The target is a histidine kinase dimerization/phospho-acceptor domain-containing protein from Enterobacteriaceae.

Target sequence: AQRALNETLEQRVAERTEELLKAEALLRQSQKMEAVGQLTGGIAHDFNNLLSGISGALELTAARIAQGRVAEVDRYIVAAQGAARRAAALTHRLLAFSRQQTLDPRAIDVNKLVAGLLELVQRTVGPGIQVDMV

Starting binder: HHHHDDDDDDADDALLEGLIKTVERAQKRLEKLLEKKNEDNPADIADAFIDFMESMASLLEEIVKSNITPEQRAKLIKVFRRSQEILEIIAERQ

The predicted pose of the binder on its target:
């Protein structure tokens, strides 16, 4: 009876310790995601600037081509090409970061990160973009 | 700027036309994903956006290197306008 009670207490301590370790890991992950979220706010601003730059450069290019001023478009084309490469790279890095979190056994973070990538893509204009996912 | 051996011109035209089709395919894929409210999949949208941006960058890089015919100019204007519309849709979903 006394041995069985001690074994039950030891099992409770082990279970509580595991719960505390899991909670600590979740807290550490949440603090990491918060820090990444602050960086993602700057990334969202950069993303919006890239999209606006691409759109503006494409507009000017199309207008110049329609006017027959093809020789005048090279700078706009090069600028748009560079911005498109950066937008793809930025999106790829965010998606890769989201997939890196799937190596963590906590699948809940994956869904949040993927939803945050959608919000980042959808929140392309305006200041104060808040990216909840990352 | 002027044609050389026909092989070089044909290869440049084939590459440019292929890049246009690649962009058009990427535009269509991304447009369909953006229209599906019930079936949102942020990873698929992100992948389609990456493909769209990379195909645009490749097309734009080739345009700088190529002599563009009047017929190709008309196609490119349509591609650029469609790309602008997609970017506006993304911006408006904010």

All structures and binding effects described here are inferred by computation, not observed in experiments.

The first mutant is A57I, in the binder's second helix, where the alanine rests against the target's R85. It is predicted to bind much better and becomes the incumbent, the design that later mutants build on and are compared with. The isoleucine contacts the target's Q81, A84 and R85, and its backbone hydrogen-bonds to Q81. Elsewhere, binder Q84 gains a hydrogen bond to the backbone of target S55, while binder E61 loses its salt bridge to R85 and binder M53 leaves target A87. The larger side chain probably fills space that alanine left empty.

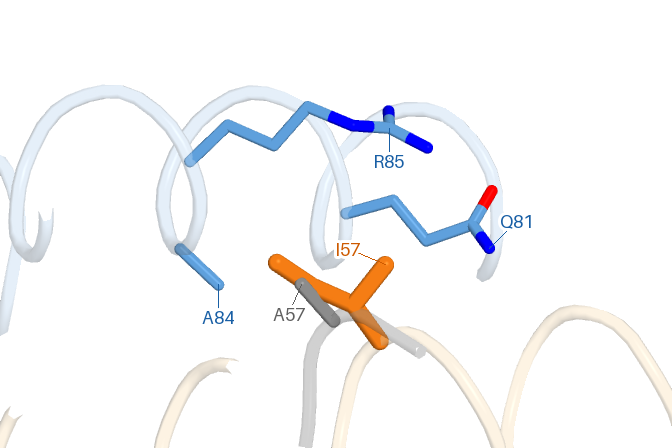
Close-up of A57I, with the old side chain in gray, the new one in orange, and target residues Q81, A84 and R85 in blue. These views use one predicted model apiece and draw its polar contacts as dashes; the text goes by what most predictions agree on, which may be fewer bonds.

Farther along that helix, V64R replaces a valine lying against the target's I77. The modelled interaction gets stronger, and A57I+V64R is now the incumbent. Arginine keeps the I77 contact and adds a salt bridge to target D74. Its long aliphatic stem can do a hydrophobic job while its tip pairs with an acid, which likely outweighs the minor contacts lost elsewhere.

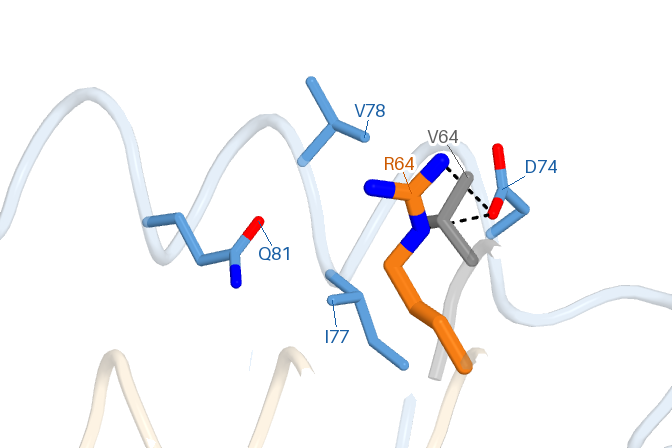
V64R beside target residues D74, I77, V78 and Q81.

The binder has an I77 of its own, in the third helix, touching the target's I65 and A66. The mutation I77F is predicted to be harmful, so the isoleucine stays. Phenylalanine contacts A62 and A66 but gives up I65. A flat, rigid ring may fit this patch less well than a branched chain, although both are hydrophobic.

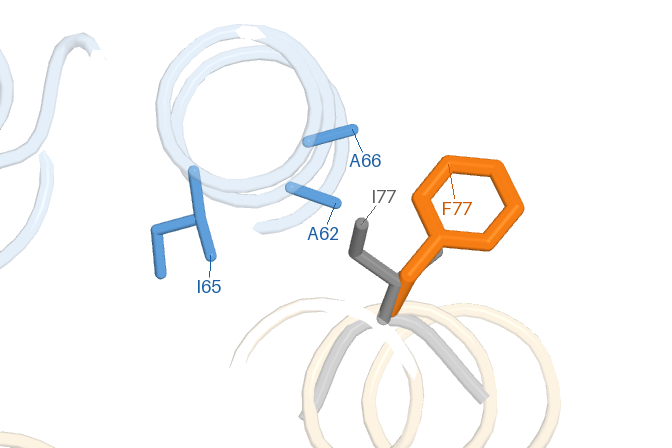
Binder mutation I77F with target residues A62, I65 and A66.

A46M lengthens a second-helix residue that sits against the target's L95. Predicted binding is about the same, and the incumbent stands. Methionine reaches target T91 and L94 as well as L95, but the wider contact brings no evident gain, perhaps because ordering a flexible side chain has a cost.

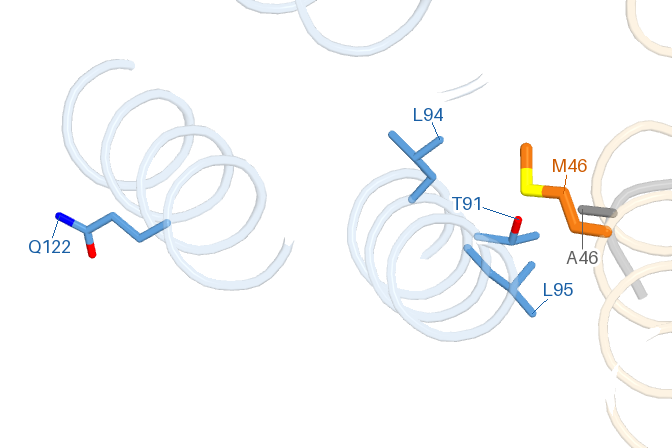
A46M among target residues T91, L94, L95 and Q122.

One turn earlier, A43E changes an alanine that only grazes the target's L95. The mutation is predicted to be harmless but no help, and is not kept. Glutamate lies against L95 and hydrogen-bonds to target S98. At the edge of an interface, such a bond may do little more than replace one made with water.

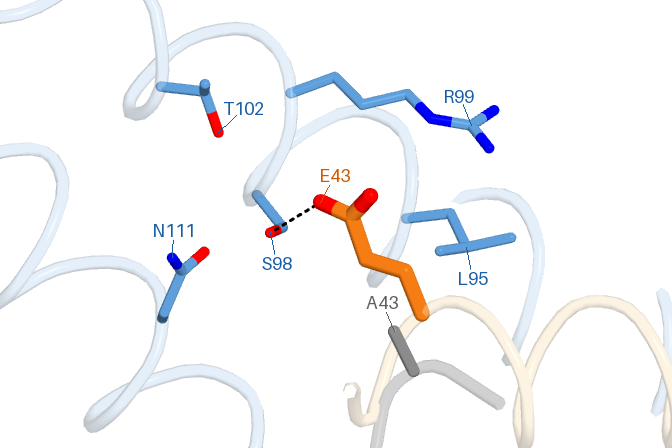
A43E and the target surface around L95, S98 and R99.

In the third helix, R73Q replaces an arginine that leans on the target's I65. The modelled interaction hardly changes, leaving the incumbent in place. Glutamine also contacts I65, which suggests that the side chain's carbon stem matters more here than its charge.

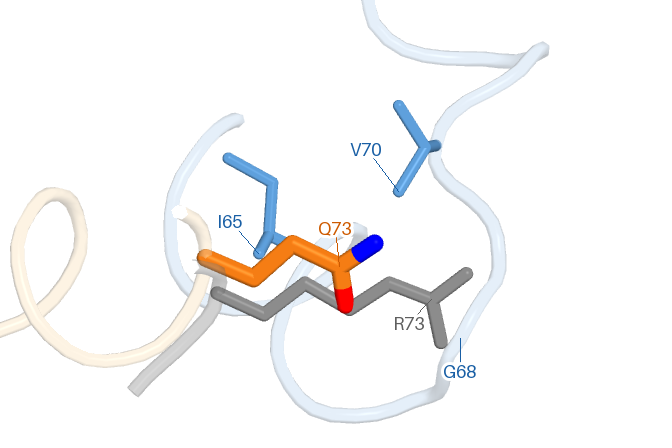
R73Q next to target residues I65, G68 and V70.

Binder D47, in the second helix, forms a salt bridge with the target's R99. With D47V, the design is predicted to bind about as well as the incumbent, which retains its aspartate. Valine cannot form the bridge and only brushes target L95 and R99. The ion pair seems to contribute little, possibly because water competes for both charges.

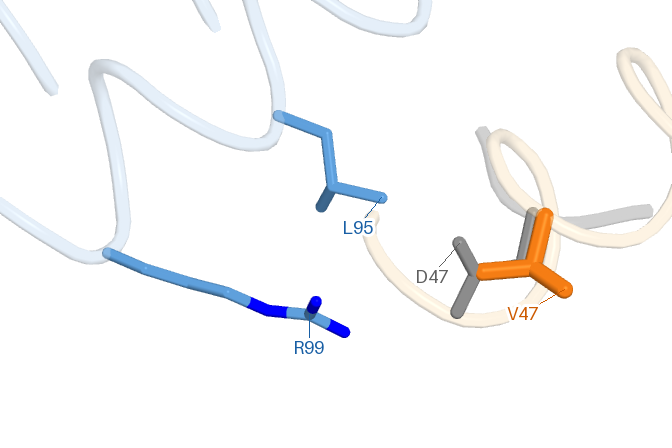
D47V facing target residues L95 and R99.

Nearby, I45L swaps one isomer for another where the binder touches the target's Q122. The predicted effect is neutral, and the mutation is not carried forward. Leucine makes no lasting contact with the target, so the isoleucine's contact was probably dispensable.

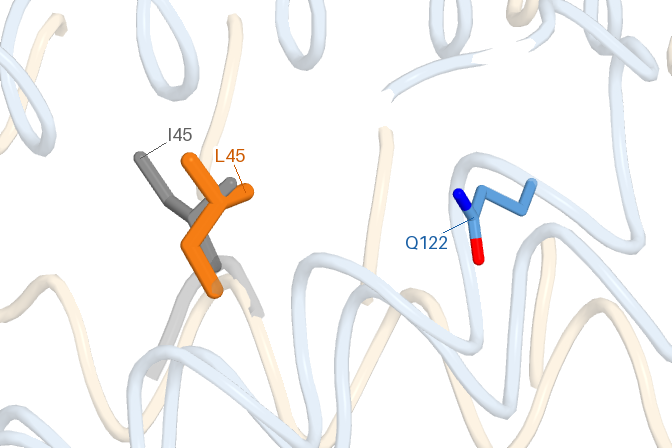
I45L shown with target residue Q122.

E61W alters a second-helix glutamate that, in the incumbent, hydrogen-bonds to the target's Q81. This mutant is predicted to bind worse and is set aside. Tryptophan makes only glancing contact with Q81, although binder L60 regains a contact with target A80. The likely problem is that a polar bond has been traded for a bulky ring with nowhere to settle.

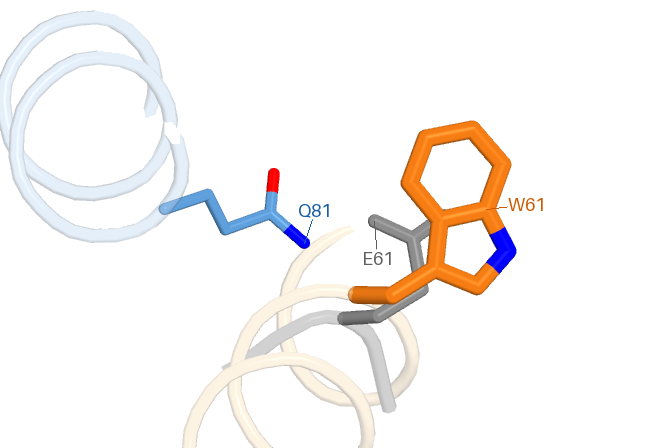
E61W shown with target residue Q81.

L87Q changes a third-helix leucine nestled against the target's I54 and S55. The modelled interaction gets much weaker, and the incumbent keeps its leucine. Glutamine still touches I54 but loses S55. The two side chains are similar in size, so polarity is a plausible cause: an amide shielded from water needs hydrogen-bond partners that a largely hydrophobic patch cannot readily supply.

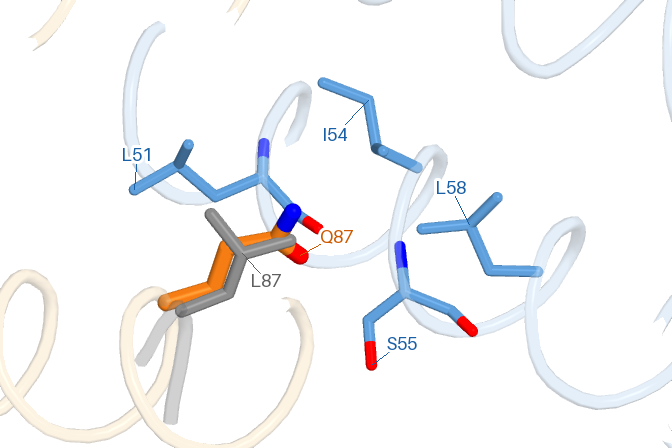
L87Q against target residues L51, I54, S55 and L58.

I57G removes the binder side chain that spans the target's Q81, A84 and R85. The mutation is predicted to be very harmful and is dropped. Glycine scarcely reaches Q81, the backbone hydrogen bond disappears, and binder L60 trades target L58 for A80. This agrees with the idea that position 57 has a space to fill. Glycine may also loosen the helix, since its backbone is unusually flexible.

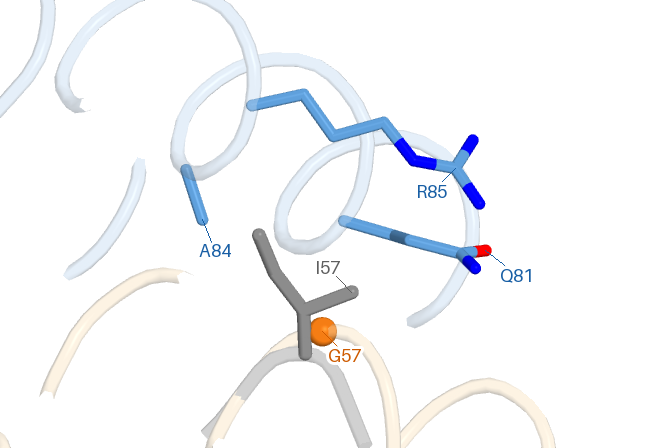
I57G with target residues Q81, A84 and R85.

At the start of the second helix, P42Q replaces a proline whose backbone hydrogen-bonds to the target's Q122. Predicted binding is essentially unchanged, so the incumbent remains. The glutamine has no persistent partner on the target. As with binder position 45, a contact with Q122 appears to be optional.

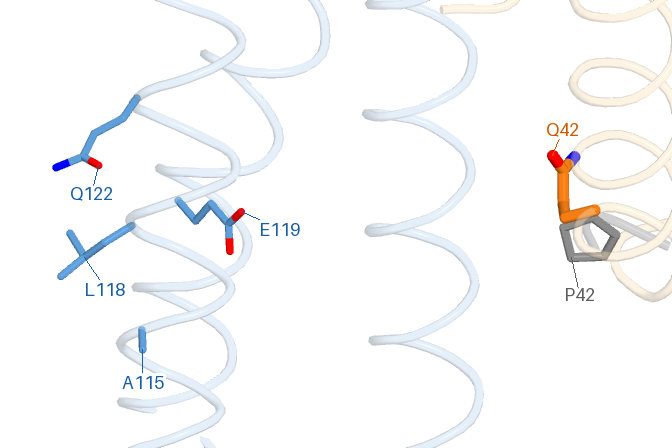
P42Q near target residues A115, L118, E119 and Q122.

R73K returns to the binder arginine beside the target's I65. This mutation is predicted to be harmless, with no advantage that would displace the incumbent. Lysine keeps the I65 contact, and binder I77 picks up target A62. Arginine, glutamine and lysine all offer methylene groups to lay against I65, which may be all this position needs.

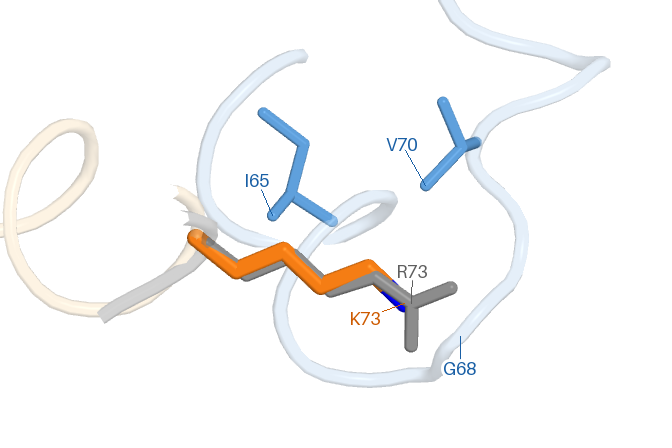
R73K next to target residues I65, G68 and V70.

L87G strips away the binder side chain that contacts the target's I54 and S55. The mutant is predicted to bind far worse and is discarded. Glycine only skims target L51, the binder settles in a different position, and binder Q84 loses contact with target L58. Taken with the glutamine result, this suggests that position 87 is an anchor needing both bulk and hydrophobicity.

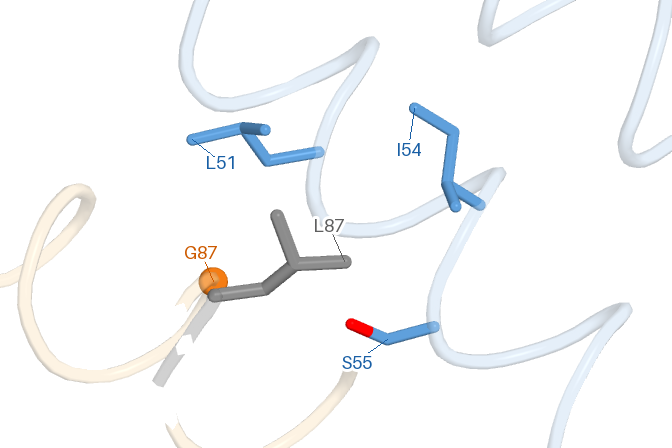
L87G with target residues L51, I54 and S55.

One turn farther on, A91E replaces an alanine in faint contact with the target's N48 and T124. The modelled interaction is about as strong as before, and the alanine stays. Glutamate forms a hydrogen bond to target S52. As at binder position 43, a peripheral bond probably gains about as much as it costs in lost hydration.

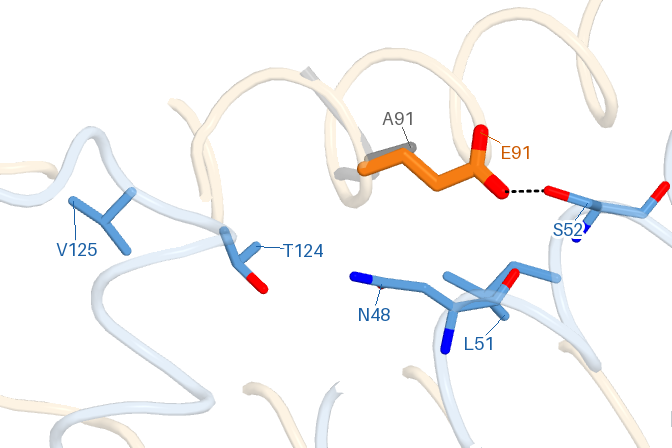
A91E among target residues N48, L51, S52, T124 and V125.

I57V trims a single carbon from the binder isoleucine that meets the target's Q81, A84 and R85. Its predicted binding matches the incumbent's, and the isoleucine is retained. Valine packs less against Q81 but preserves the backbone hydrogen bond to it, along with the A84 and R85 contacts. A branched hydrophobic side chain seems sufficient, whereas alanine and glycine appear too small.

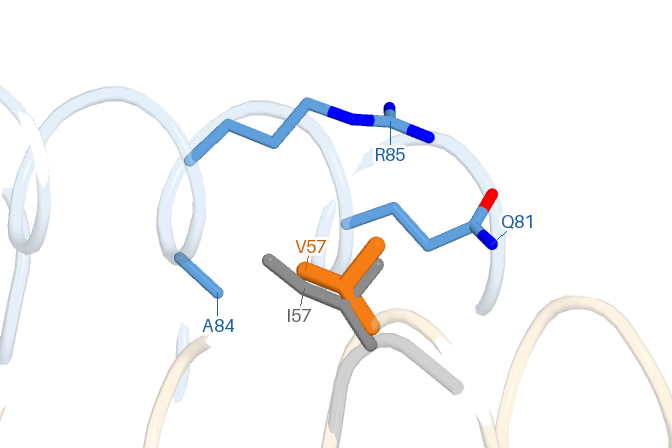
I57V with target residues Q81, A84 and R85.

The best design overall is A57I+V64R, which is predicted to bind much better than the starting binder.

Final binder: HHHHDDDDDDADDALLEGLIKTVERAQKRLEKLLEKKNEDNPADIADAFIDFMESMISLLEEIRKSNITPEQRAKLIKVFRRSQEILEIIAERQ

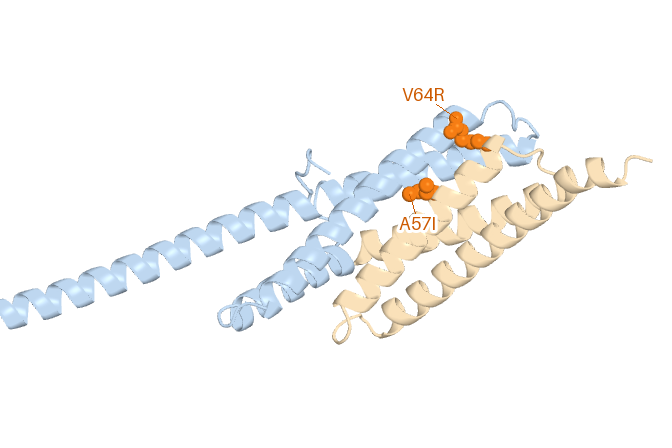
The whole final complex, with the target in pale blue, the binder in pale orange, and the side chains that differ from the start as orange spheres.

For this target, the predictions favor a binder that lays two helices along a mostly hydrophobic, helical surface. The clearest needs are isoleucine or valine at binder position 57, against target Q81, A84 and R85, and leucine at 87, against target I54 and S55. They also favor arginine at 64, covering target I77 while pairing with D74, glutamate at 61 for target Q81, and isoleucine at 77 for target I65 and A66. Binder F49, I50, M53, L60 and F80 supply further hydrophobic contact in the model, though none was mutated to test its importance.

Binder positions 42, 43, 45, 46, 47, 73 and 91 tolerate the substitutions tried, and extra contacts there bring no predicted gain. The changes the predictions warn against are shrinking position 57 to alanine or glycine, making 87 polar or removing its side chain, and placing a large aromatic ring at 61 or 77.